# Binder substitutions at the Rpo4 interface

A tyrosine projects from a helix of Rpo4, a subunit of archaeal DNA-directed RNA polymerase, and side chains from both the sheet and the helix of an 83-residue minibinder gather around it. Every structure and effect described here is a prediction, with no binding measurements behind it.

Target sequence: MEIIKQIPINIPEMKGNIDAMKKRDKELNFRAKKVEEYLNNVTKTKTYKELKKELESAGITRLKEKHITLIINILPTDIDSLRTILSGENLTLKQEDLDKIMKIVKKHA

Starting binder: GEEEEEEPSRFVLYFENGEDEEGRRIYHVLEVVRLENGKRIPQFAQKIIIDEAPTEEDLEEIEAFQDEQDDLIDELIEEAKRQ

That tyrosine is target Tyr38. Nearby, target Met14, Ile18 and Val35 form a hydrophobic patch, while Arg31 and Lys34 face acidic residues on the binder's helix. The binder's third strand pairs with the target's extended N-terminal segment. All substitutions are in the binder, and each variant is compared with the working design, the best one up to that point.

## Glu63Ser and Ile73Leu

On the binder's helix, Glu63 forms a salt bridge with target Arg31, and Ile73 lies against target Lys34 and Tyr38. The pair is predicted to be tolerated, without a gain, and is not kept. Ser63 only grazes Arg31, and Leu73 retains Lys34 alone. The salt bridge seems dispensable, perhaps because other binder carboxylates also serve Arg31.

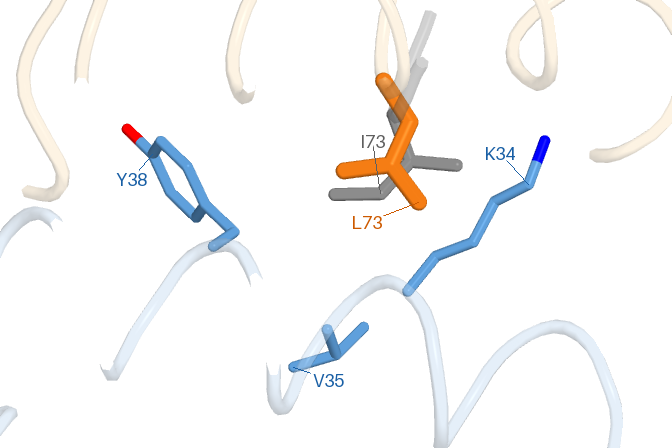
Ile73Leu beside target Lys34, Val35 and Tyr38, with the old side chain gray, the new one orange and target residues blue. Throughout, dashed lines are the polar contacts of just the one model drawn; the discussion ignores those that don't recur across predictions.

## Ala45Ser and Lys81Thr

Ala45, in the third strand, pairs its backbone with target Ile9 and touches Ile9 and Met14. Helical Lys81 forms a salt bridge with target Glu37. The modelled interface improves, and both substitutions enter the working design.

Ser45 keeps the pairing and adds hydrogen bonds to the Ile9 backbone and target Asn73, while binder Phe44 gains target Lys66 and Thr69. Thr81 gives up the salt bridge and rests against target Asn41. A small hydroxyl satisfying nearby polar groups is a plausible source of the gain, though neither substitution is tested alone.

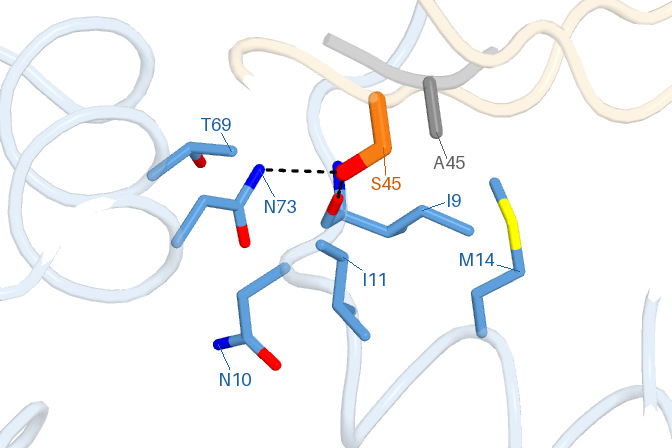
Ala45Ser among target Ile9, Met14, Thr69 and Asn73.

## Phe15Met and Ala80Arg

Phe15, in the first strand, covers target Met14, Ile18 and Val35, and helical Ala80 touches target Tyr38. This variant is predicted to diminish binding sharply and is dropped. Met15 leaves the patch, only brushing target Met21. Arg80 reaches target Asn41 and Val42 and hydrogen-bonds to the Asn41 backbone, but comes close to target Lys44. Lost hydrophobic cover and charge repulsion could both contribute.

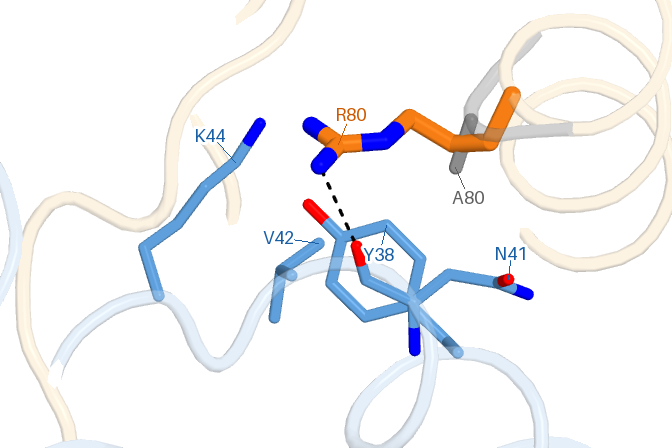
Ala80Arg with target Tyr38, Asn41, Val42 and Lys44.

## Phe15Trp and Gln66Trp

Tryptophan replaces both Phe15, over the hydrophobic patch, and helical Gln66, which lies along target Arg31. The modelled interface deteriorates, so the working design stands. Trp15 touches target Met21 and Val35 but loses Met14 and Ile18, while Trp66 contacts Arg31 and Val35. The larger rings may be hard to seat together.

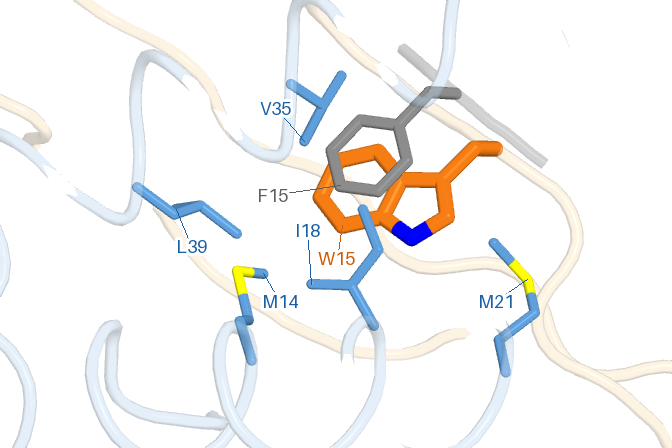
Phe15Trp beside target Met14, Ile18, Met21 and Val35.

## Phe15Leu and Pro54Ser

Phe15 spans target Met14, Ile18 and Val35, and Pro54, in a loop, touches target Met1. Replacing both is predicted to be damaging, and neither substitution is retained. Leu15 reaches target Ile18, Ala32 and Val35 but misses Met14, and Ser54 has no lasting contact. Either loss of nonpolar packing might account for the result.

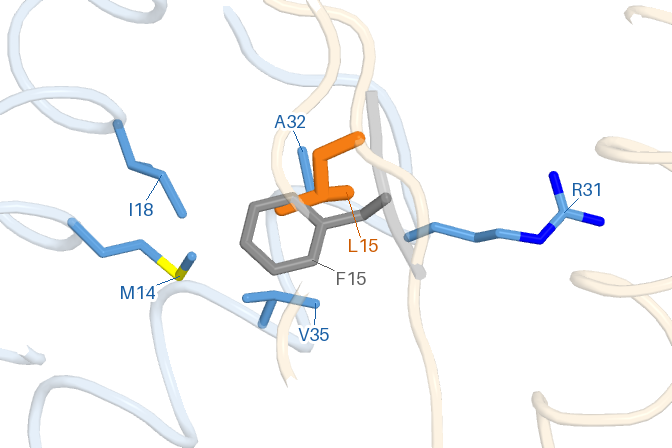
Phe15Leu with target Met14, Ile18, Ala32 and Val35.

## Gln66Met

Gln66 runs alongside target Arg31. Methionine here is predicted to boost binding and joins the working design. Met66 keeps the contact, and its backbone now accepts a hydrogen bond from Arg31. A slim, nonpolar side chain probably suits the arginine's aliphatic stem while leaving room for its charged tip.

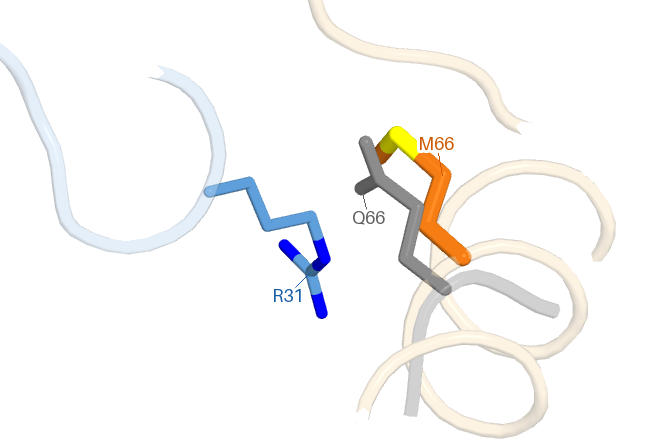
Gln66Met next to target Arg31.

## Leu13Ala and Arg24Asn

Leu13, in the first strand, has no consistent target contact, and binder Arg24, in the second, sits near the like charge of target Lys5. The modelled interface deteriorates severely and the variant is discarded. Ala13 skims target Arg31 and Asn24 meets target Ile4, but binder Phe15 loses target Met14, Ile18 and Val35. Leu13 may help position that ring, although the pair cannot establish this.

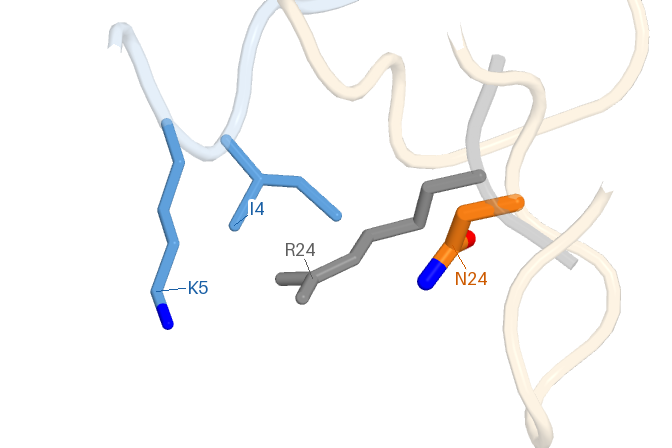
Arg24Asn near target Ile4 and Lys5.

## Phe15Val and Ile50Val

Phe15 now touches target Met21 as well as Met14, Ile18 and Val35, and Ile50, in the third strand, contacts target Met1. The two valines are predicted to diminish binding and are not adopted. Val15 reaches only Val35, whereas Val50 touches target Met1, Glu2 and Ile3. Valine is probably too short to span the patch, though the second substitution may share the cost.

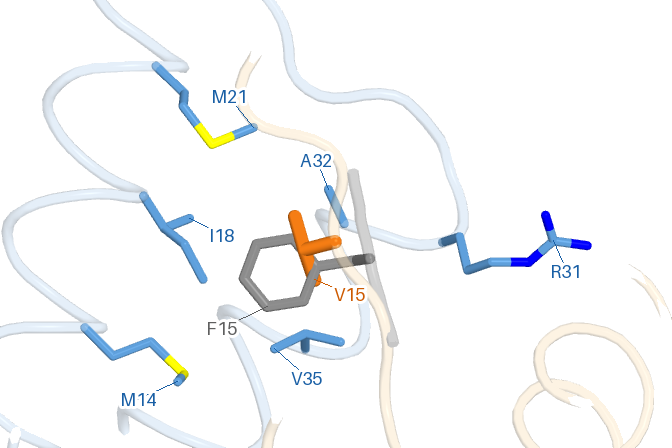
Phe15Val with target Met14, Ile18, Met21 and Val35.

## Gln43Lys and Leu76Phe

Gln43, in the third strand, lies against target Leu70, and its backbone hydrogen-bonds to target Asn73. Helical Leu76 touches target Tyr38. The pair is predicted to be highly damaging and is set aside. Phe76 still meets Tyr38, but Lys43 makes only glancing contacts, and binder Phe44 loses target Pro8, Lys66 and Thr69. The new charge or the added bulk may unseat this part of the strand.

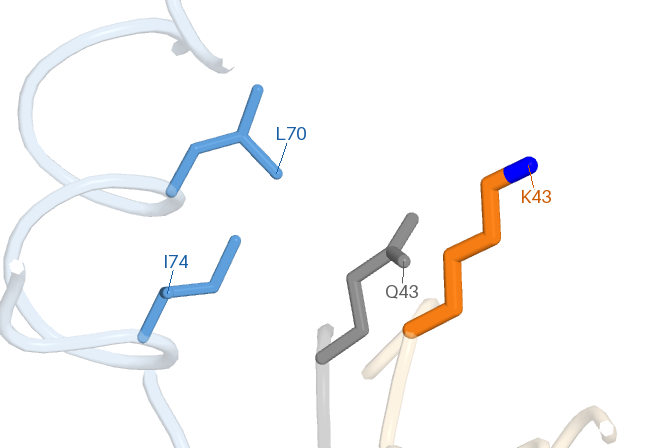
Gln43Lys beside target Leu70 and Ile74.

## Glu16Pro and Arg24Asn

Glu16, in the first strand, lightly touches target Met21 and Asn29, and binder Arg24 is close to target Lys5. With both replaced, the modelled interface deteriorates, leaving the working design unchanged. Pro16 only brushes Met21, Asn24 contacts target Ile4, and binder Asn17 loses its backbone hydrogen bond to target Arg24. Proline lacks an amide hydrogen and may distort the strand, but its effect is not isolated.

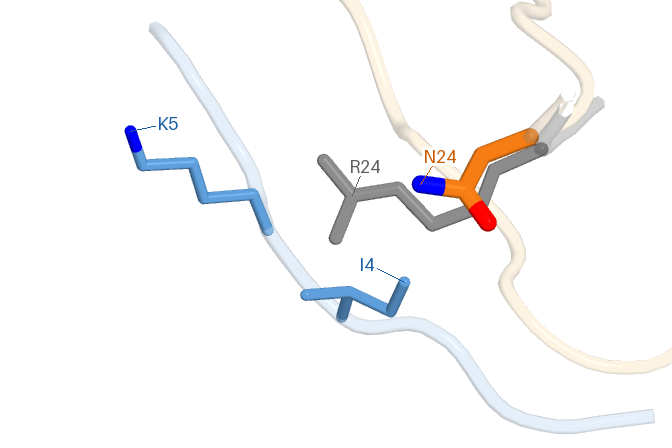
Arg24Asn with target Ile4 and Lys5.

## Lys47Val and Thr81Lys

Lys47, in the third strand, pairs with the backbone of target Ile7 and touches its side chain. Thr81 rests against target Asn41. The variant is predicted to be advantageous and becomes the working design.

Val47 keeps the pairing and leans onto target Ile9, and the returning Lys81 restores the salt bridge with target Glu37. Binder Phe15 also regains target Arg31. Valine favors strand geometry and suits a nonpolar neighbor, so either it or the restored charge pair could be responsible.

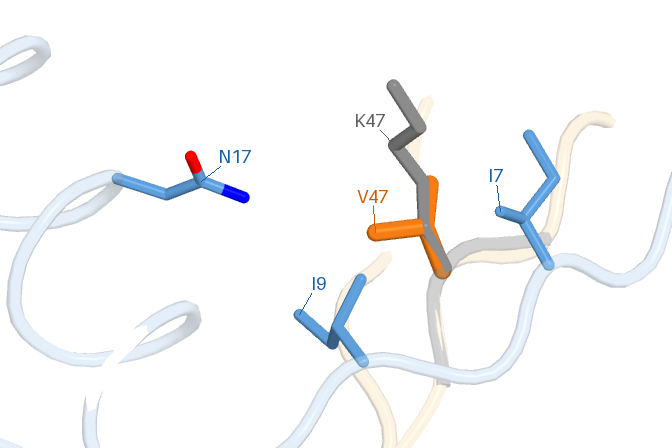
Lys47Val among target Ile7, Ile9 and Asn17.

## Leu30Asp and Asp70Gly

Leu30, in the second strand, sits against target Tyr38, and helical Asp70 forms a salt bridge with target Arg31. A steep loss of binding is predicted, and the pair is rejected. Asp30 only grazes target Met14 and Val35, and Gly70 makes no stable contact. A carboxylate probably suits these nonpolar surroundings poorly, while glycine removes a charge pair and may loosen the helix.

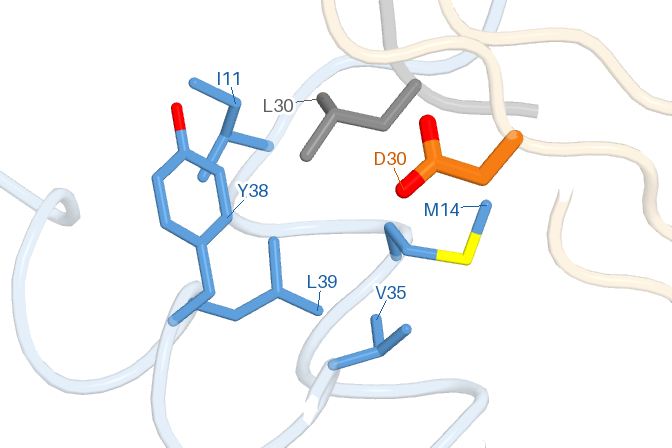
Leu30Asp with target Met14, Val35 and Tyr38.

## Asp67Lys

Helical Asp67, initially a salt-bridge partner of target Arg31, now makes only slight contact with it. The charge reversal is predicted to be tolerated but brings no advantage and is not kept. Lys67 is equally loosely engaged, which suggests that the position has become peripheral.

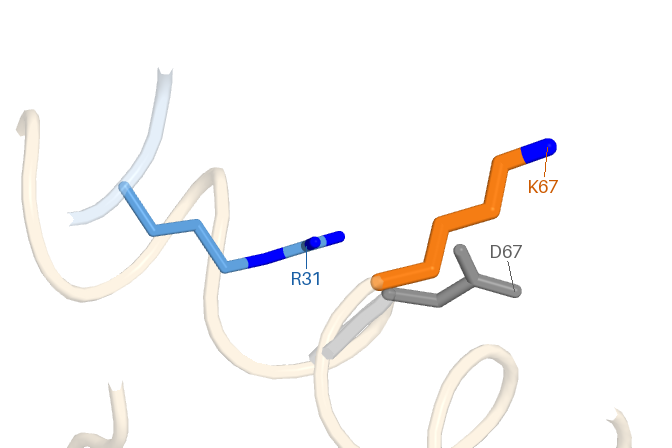
Asp67Lys near target Arg31.

## Ile73Met

Ile73 fits against target Lys34 and Tyr38. Methionine is predicted to diminish binding, so isoleucine stays. Met73 keeps both neighbors and adds target Val35, while distant binder Asp51 loses a hydrogen bond to the backbone of target Glu2. The local contacts do not explain the decline, though methionine's greater flexibility could be a cost.

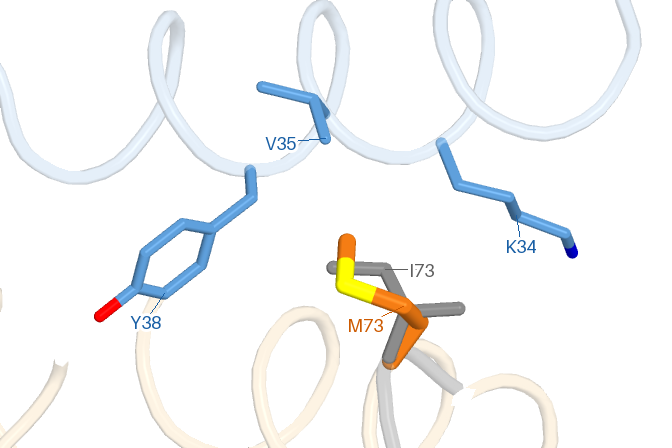
Ile73Met beside target Lys34, Val35 and Tyr38.

## Ile50Lys and Asp58Gly

Ile50 and helical Asp58 both touch target Met1, and Asp58 hydrogen-bonds to its backbone. The modelled interface deteriorates greatly, and the variant goes no further. The binder shifts: Lys50 forms backbone and salt-bridge contacts with target Glu2 and touches Ile4, while Gly58 disengages. The new charge pair apparently cannot compensate for losing the hold on Met1.

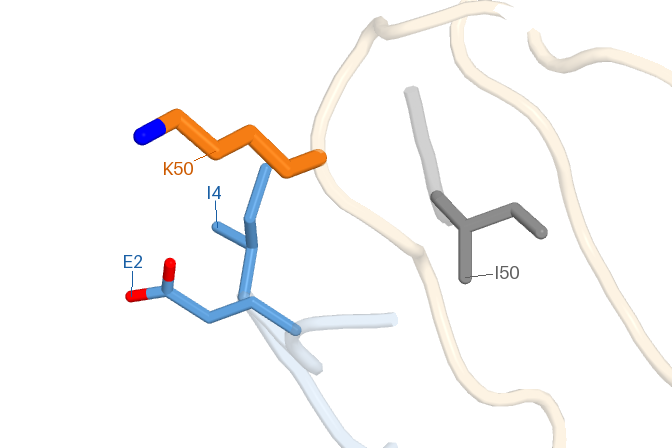
Ile50Lys with target Glu2 and Ile4, the old binder overlaid on the new pose.

## Arg24Asn

Binder Arg24 touches target Ile4 and lies near target Lys5. On its own, asparagine is predicted to be damaging, and arginine remains. Asn24 scarcely reaches Ile4, so the long side chain may be worth more than relief from repulsion. Asparagine did contact Ile4 in the earlier paired variants, however, and its weaker preference for strands is another possible cause.

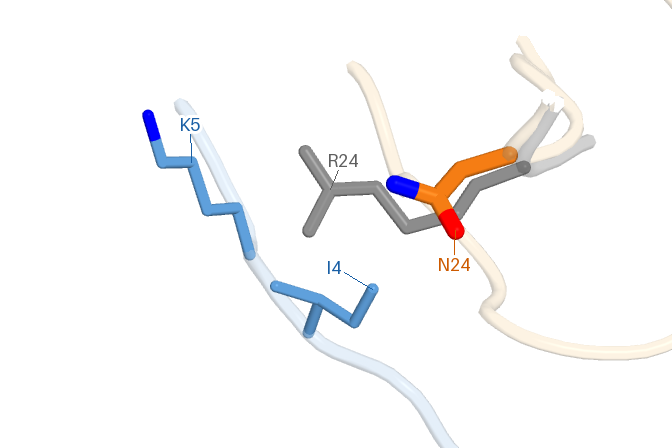
Arg24Asn alongside target Ile4 and Lys5.

## Ile49Leu and Ile77Leu

Ile49, in the third strand, pairs with the backbone of target Ile4 and Lys5. Helical Ile77 touches target Lys34, Glu37 and Tyr38. These substitutions are predicted to be very damaging and are not carried forward.

The binder moves, with Leu49 losing the pairing and meeting target Met1 and Ile3, and Leu77 retaining only Glu37. Binder Phe15 loses target Met14, Ile18 and Met21. Since the isomers are equal in size, branching probably matters at one or both positions.

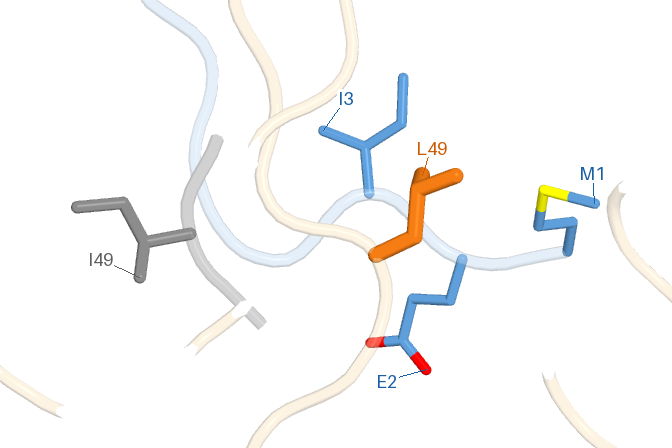
Ile49Leu with target Met1, Glu2 and Ile3, the old binder overlaid on the new pose.

## Pro42Lys and Ser45Tyr

In the third strand, Pro42 nestles among target Ile11, Tyr38 and Val42, and Ser45 hydrogen-bonds to target Ile9 and Asn73. The pair is predicted to diminish binding drastically and is dropped. Lys42 only skims target Ile74, and Tyr45 loses the hydrogen bonds, including the backbone pairing. Tyrosine is probably too large for a place that accommodates alanine and serine, and lysine is a poor match for the nonpolar pocket.

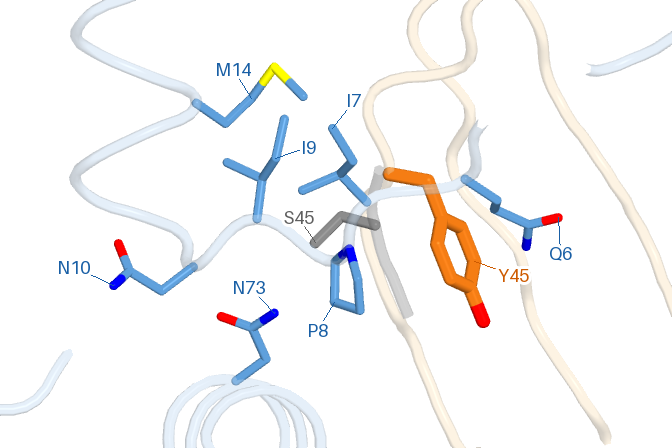
Ser45Tyr among target Ile7, Pro8, Ile9, Met14 and Asn73.

## The resulting design

The best design is the Lys47Val and Thr81Lys variant. It differs from the start by Ala45Ser, Lys47Val and Gln66Met, with position 81 back to lysine. Its modelled interface is greatly improved over the start and is predicted with confidence.

Final binder: GEEEEEEPSRFVLYFENGEDEEGRRIYHVLEVVRLENGKRIPQFSQVIIIDEAPTEEDLEEIEAFMDEQDDLIDELIEEAKRQ

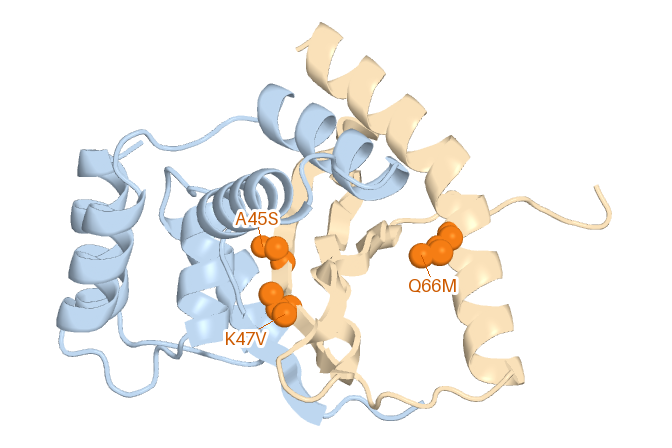
The final complex, with the target pale blue, the binder pale orange and side chains that differ from the start as orange spheres.

## What the predictions favor

The predictions favor a binder strand paired with the target's N-terminal segment, with a small hydroxyl at binder position 45 and β-branched hydrophobic residues at 47 and 49. Binder Ile50 and Asp58 hold target Met1, while Gln43 and Phe44 engage the helix carrying target Leu70.

Phenylalanine is preferred at binder position 15, over target Met14, Ile18 and Val35. Every variant replacing it fares worse, although each carries another substitution. Target Tyr38 calls for a nonpolar surround, supplied by binder Leu30, Val32, Pro42, Ile73, Leu76, Ile77 and Ala80.

Binder Asp70, Asp74 and Lys81 complement target Arg31, Lys34 and Glu37, respectively, while positions 63 and 67 appear permissive. Methionine at binder position 66 and arginine over asparagine at 24 are each supported by a single substitution.

The models argue against charges around Tyr38, bulk at position 45, glycine in place of the helix's interface aspartates, and assuming that similar hydrophobic side chains are interchangeable.